Engineer: What is the target?

Analyst: A TIGR03643 family protein from unclassified Pelagibacteraceae, or possibly one domain of it.

Engineer: The target sequence is MKFSVSEISDIIELAWDDQTDFSHITKLYNIDEGEVKKIMKKNIKRKSYEIWRKRIAQRSAQKTQLKGRAHG

The starting minibinder is MSEKEREELEEKMIKIAYKELREFYKKFGEENPQMIGIAAMIFVKRLMRNGFSDESIERAVKFTVELFGDDDNKEDLYKLFLKIAKELKKLL

Modelled complex:
């Protein structure tokens, strides 16, 4: 499926937002998480993409760690 | 303002932003017109959606600099987006 530059810009804006869940984007545009990652990688600065990838990974890891950590 | 008039204004604003951004990135050796076009479009769309108040301009500038700036150019890019926003505001 091909998206216009305008649609790509909307996807990038949604993906960059910390509060937007991937499920919202995938449902709205009928694409999977892999396709969102490809769009981000292709169309923003490399360092910004790396920051975004770390943010996503930290969000997942943080949910796991919050339940298992003792005070310390 | 009609929907058609808004779309025409937005398109005009995107062309202005694109031209300024293309000139900026050219001096850094950047030859990615699609990325530059996306940057212009995101910036203008955020301004058209949220308005041209100082607060809204600041938010749009910070957002686009995070996506499209590098460590060695982000202060200059920040200043450029501010300049662009002031130029676009004159079209209202």

Where does it sit?

Analyst: Its second and third helices meet a helical stretch of the target from Val5 to Trp16, and a patch around the loop residues Ile44 and Lys45. The structures are models, so every effect on binding is a prediction.

Engineer: Do G37A, I42M, A60N and D76P together weaken binding?

Analyst: No, they are predicted to strengthen it. On the binder's second helix, Ala37 brushes target Val5, and Met42 covers target Ser9 and Ile12 as isoleucine did. Asn60 and Pro76 make no lasting contact. Alanine may steady the helix, but no single mutation can take credit. This becomes the parent sequence.

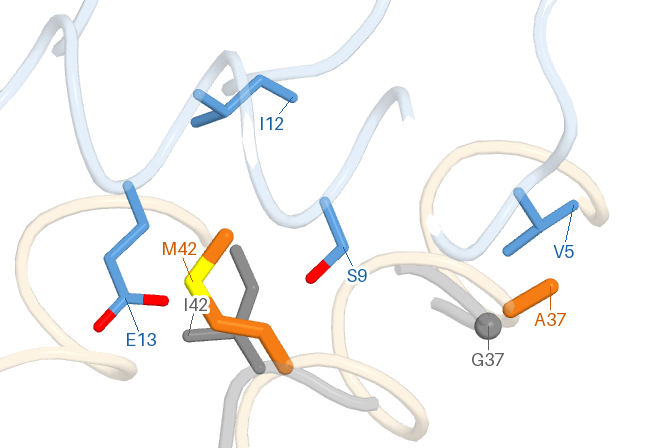
I42M and G37A near target Val5, Ser9, Ile12 and Glu13, with old side chains gray, new ones orange and target residues blue. Throughout, dashed lines are the polar contacts of just the one model drawn; the text follows the consensus of the predictions, so the two can differ.

Engineer: Does the M35K design show enhanced affinity over the parent sequence?

Analyst: No, predicted affinity is diminished. Methionine lay against target Lys45, whereas lysine rests on target Asn43, and binder Glu30 loses its salt bridge to that Lys45. A positive charge may be unwelcome beside a target lysine.

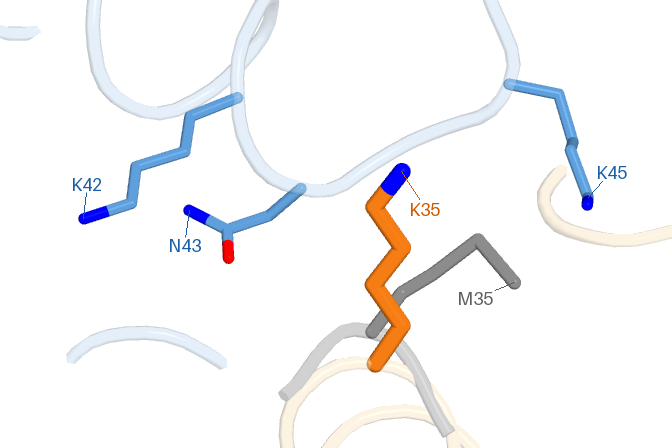
M35K near target Lys42, Asn43 and Lys45.

Engineer: Is combining E30D, I38L, F63L and D71N harmful or helpful?

Analyst: Very harmful, the predictions say. Leu38 gains target Val5 but loses Ile12, Leu63 only grazes target Trp16, and neutral Asn71 gives up the salt bridge to target Lys47. Asp30 keeps its bridge. Poorer hydrophobic fit and the lost charge pair could both contribute.

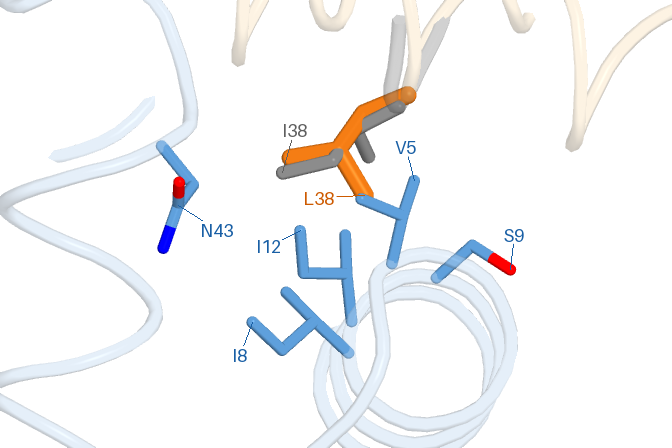
I38L near target Val5, Ile8, Ser9, Ile12 and Asn43.

Engineer: Tell me what A37G, I38L, K45Q and R49L do to affinity.

Analyst: They lower predicted affinity sharply, leaving no reliable pose to inspect. Binder Lys45 and Arg49 paired with target Asp10 and Glu13, which their neutral replacements cannot do, so that is a plausible cause.

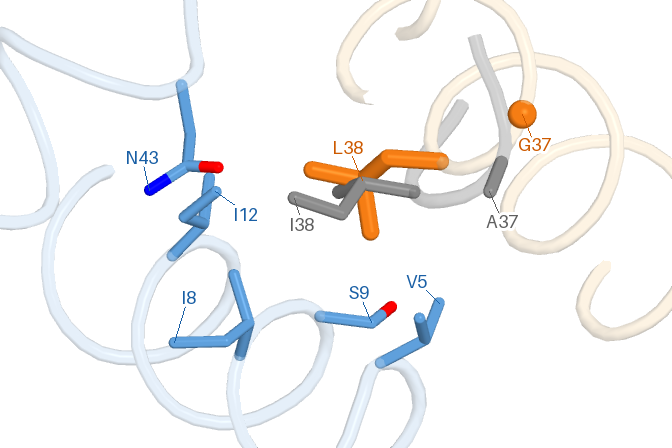
I38L and A37G near target Val5, Ile8, Ser9, Ile12 and Asn43.

Engineer: Do Y25W, R46L, R49K and L67Q weaken binding?

Analyst: Yes, greatly, in the model. Gln67, on the third helix, keeps its backbone hydrogen bonds but loses leucine's contact with target Ile12 and Ile44. Leu46 drops a salt bridge to target Glu13, though Lys49 keeps one, and Trp25 remains peripheral. Polarity probably suits those isoleucines poorly.

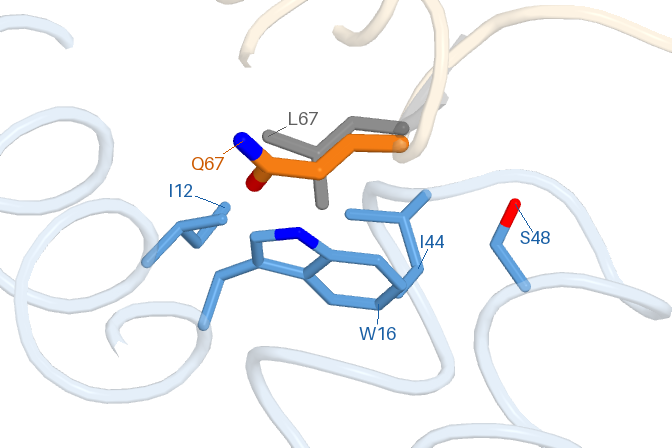
L67Q near target Ile12, Trp16, Ile44 and Ser48.

Engineer: Does a design with M35Q, M41R, R49Y and G69W have enhanced affinity?

Analyst: No, computed affinity is much diminished. Gln35 leaves target Lys45, Arg41 leaves target Val5, and Tyr49 loses the bridge to target Glu13. Trp69 adds a backbone hydrogen bond to target Lys45, apparently too little to compensate.

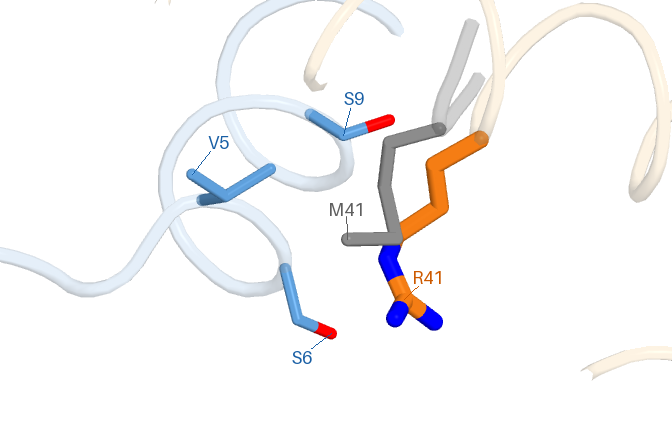
M41R near target Val5, Ser6 and Ser9.

Engineer: Are Q34I, M42R, R46K and R49M harmful or helpful?

Analyst: Severely harmful, by prediction, and the binder finds no dependable placement. Ile34 cannot make glutamine's hydrogen bond to target Asn43, Arg42 brings charge where methionine met target Ile12, and neither arginine facing target Glu13 survives. Any of these might matter.

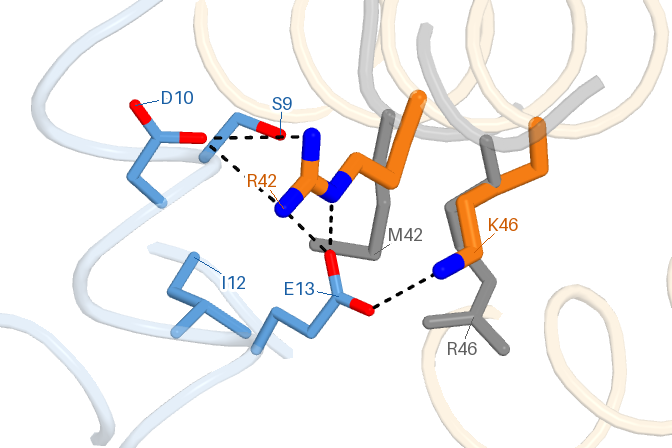
M42R and R46K near target Ser9, Asp10, Ile12 and Glu13.

Engineer: What do E30D, A37S, M42K and E66R do to affinity?

Analyst: They lower it steeply in the model, again without a trustworthy pose. Binder position 42 once more turns positive at a hydrophobic contact. That is suggestive, but the charge also reverses at binder Glu66, whose backbone bonded to target Ser48.

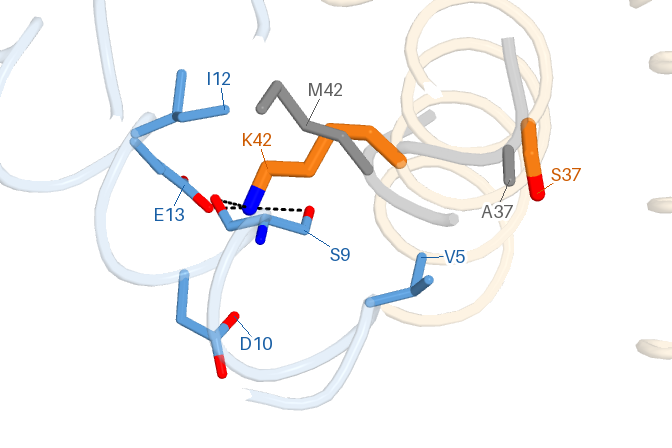
M42K and A37S near target Val5, Ser9, Asp10, Ile12 and Glu13.

Engineer: Do I38E, M41F, R49H and F68Y weaken binding?

Analyst: Yes, a large loss is expected. Glu38 hydrogen-bonds to target Ser9 but sets a charge against Ile8 and Ile12, likely a costly trade. His49 loses the bridge to target Glu13. Phe41 and Tyr68 keep their predecessors' contacts.

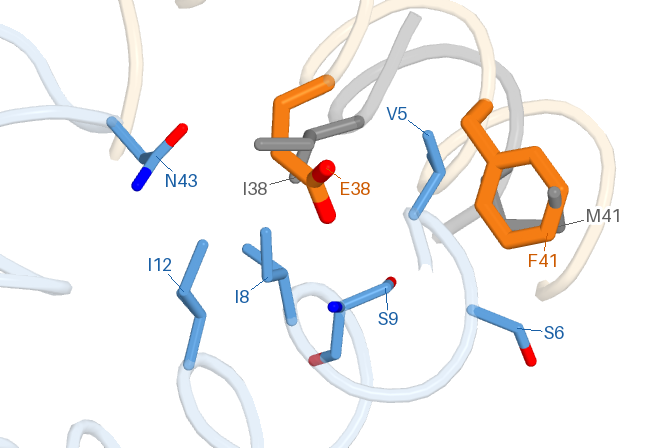
I38E and M41F near target Val5, Ser6, Ile8, Ser9, Ile12 and Asn43.

Engineer: Is affinity enhanced with I14V, A37G, M41H and M42I?

Analyst: No, it is predicted to be comparable. Binder positions 37 and 42 revert with the same partners, and Val14 stays off the interface. His41 lets go of target Ser9, which binder Lys45 now hydrogen-bonds. The parent sequence stays.

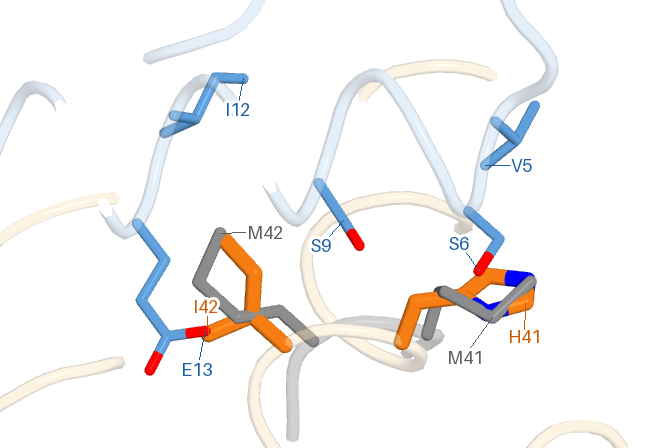
M41H and M42I near target Val5, Ser6, Ser9, Ile12 and Glu13.

Engineer: Is M41T harmful or helpful?

Analyst: Helpful, according to the prediction. Threonine still rests on target Val5 and Ser6 but no longer reaches Ser9. A compact side chain may fit this edge more easily, though the contacts alone don't explain the gain. M41T joins the parent sequence.

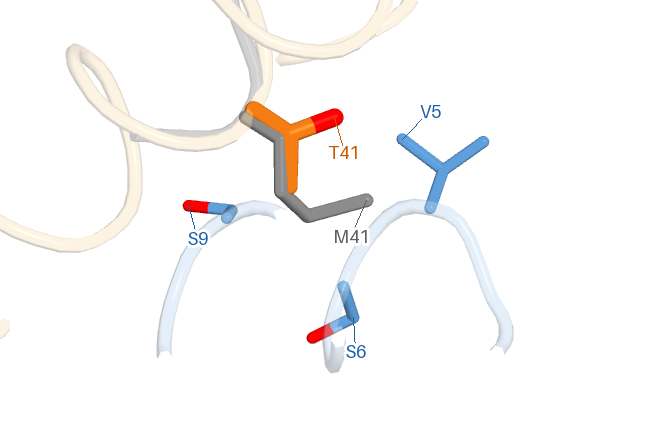
M41T near target Val5, Ser6 and Ser9.

Engineer: Tell me what K15E does to affinity.

Analyst: It leaves predicted affinity about unchanged. Neither residue at this spot on the binder's first helix engages the target, which probably explains why reversing the charge matters little. It isn't kept.

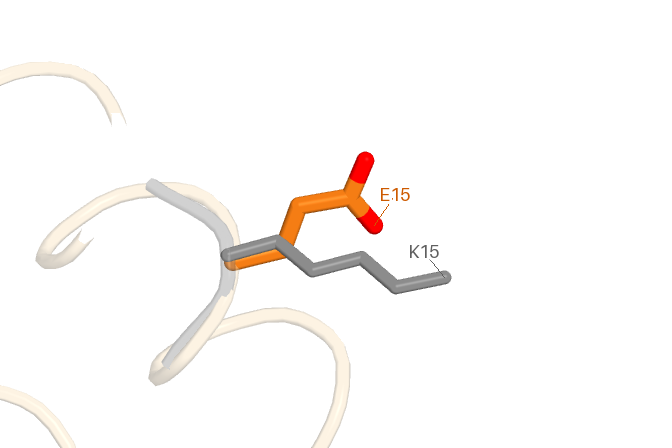
K15E, with no target residue close enough to draw.

Engineer: Does I38T weaken binding?

Analyst: No, modelled binding looks unaffected. Threonine gives up packing against target Ile8, Ser9 and Ile12 but hydrogen-bonds to Asn43, while binder Gln34 settles against target Lys42 and Asn43. These changes may balance. The parent sequence retains Ile38.

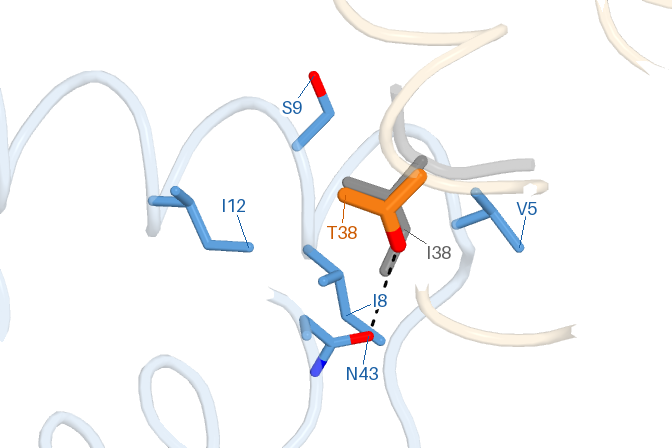
I38T near target Val5, Ile8, Ser9, Ile12 and Asn43.

Engineer: Do Y25F, E30D, I38V and F81L enhance affinity?

Analyst: No, it is computed to be comparable, so none is kept. Val38 loses target Ile12 but holds Ile8, Ser9 and Asn43. Asp30 preserves the bridge to target Lys45, Phe25 skims that residue, and Leu81 makes no steady contact. Losing Ile12 contact from position 38 thus seems tolerable.

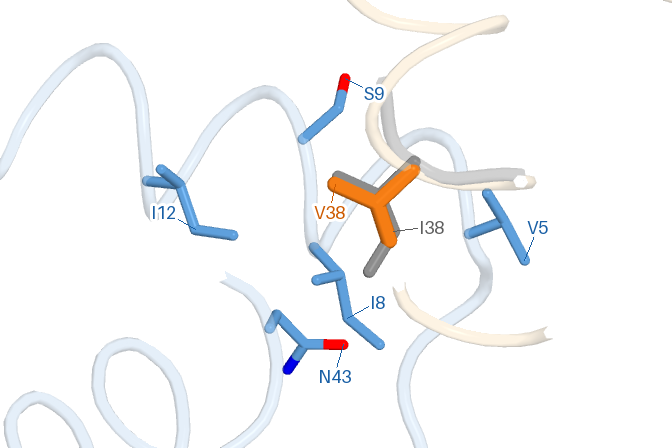
I38V near target Val5, Ile8, Ser9, Ile12 and Asn43.

Engineer: Are Q34S, K45E, R49L and D70N harmful or helpful?

Analyst: Strongly harmful in the prediction, with no credible pose. They remove the binder's charged partners for target Asp10 and Glu13, and one for target Lys45. Glu45 might also repel target Asp10.

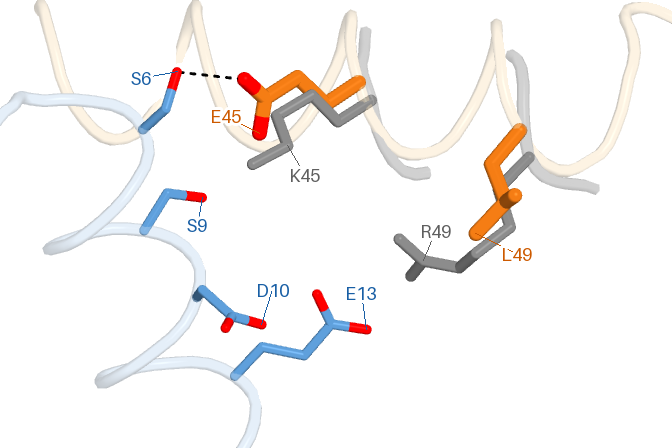
K45E and R49L near target Ser6, Ser9, Asp10 and Glu13.

Engineer: What do N32T, M42I, K45D and F68Y do to affinity?

Analyst: They leave predicted affinity about level, though the binder shifts. Asp45 lacks the bridge to target Asp10 but hydrogen-bonds to Ser6. Thr32 loses its bond to target Lys42, and Ile42 makes only light contact. Tyr68 bonds to target Asn43's backbone, and binder Arg46 and Arg49 gain bonds to target Ser9 and Ser6, perhaps compensating. The parent sequence stands.

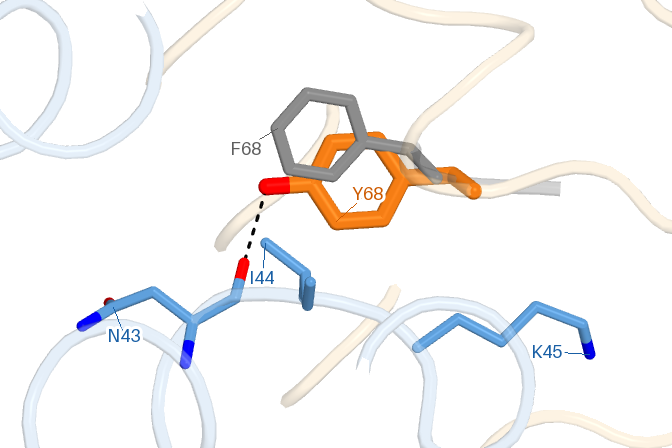
F68Y near target Asn43, Ile44 and Lys45.

Engineer: Which design is best overall?

Analyst: The one carrying G37A, M41T, I42M, A60N and D76P, predicted to bind better than the start, with a confidently modelled interface.

Its sequence is MSEKEREELEEKMIKIAYKELREFYKKFGEENPQMIAIAATMFVKRLMRNGFSDESIERNVKFTVELFGDDDNKEPLYKLFLKIAKELKKLL

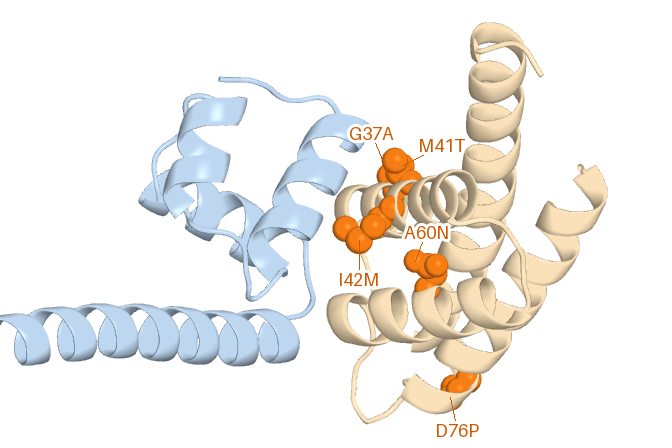
The final complex, with the target pale blue, the binder pale orange and side chains that differ from the start as orange spheres.

Engineer: What does this target want from a binder?

Analyst: The predictions favor hydrophobic cover for target Ile12, Trp16 and Ile44, supplied by binder Met42, Phe63, Leu67 and Phe68. Binder position 38 accepts the beta-branched isoleucine, valine or threonine, and compact threonine beats methionine at 41.

They also favor complementary charges: binder Arg46 and Arg49 at target Glu13, and binder Glu30, Asp70 and Asp71 at target Lys45 and Lys47. Every design replacing Arg49 fares far worse, even with lysine, although other mutations always accompany it. Binder Lys45's bridge to target Asp10 seems more negotiable.

Avoid lysine at binder position 35. On the weaker evidence of combined mutations, also avoid positive charge at 42, leucine or glutamate at 38, and glutamine at 67.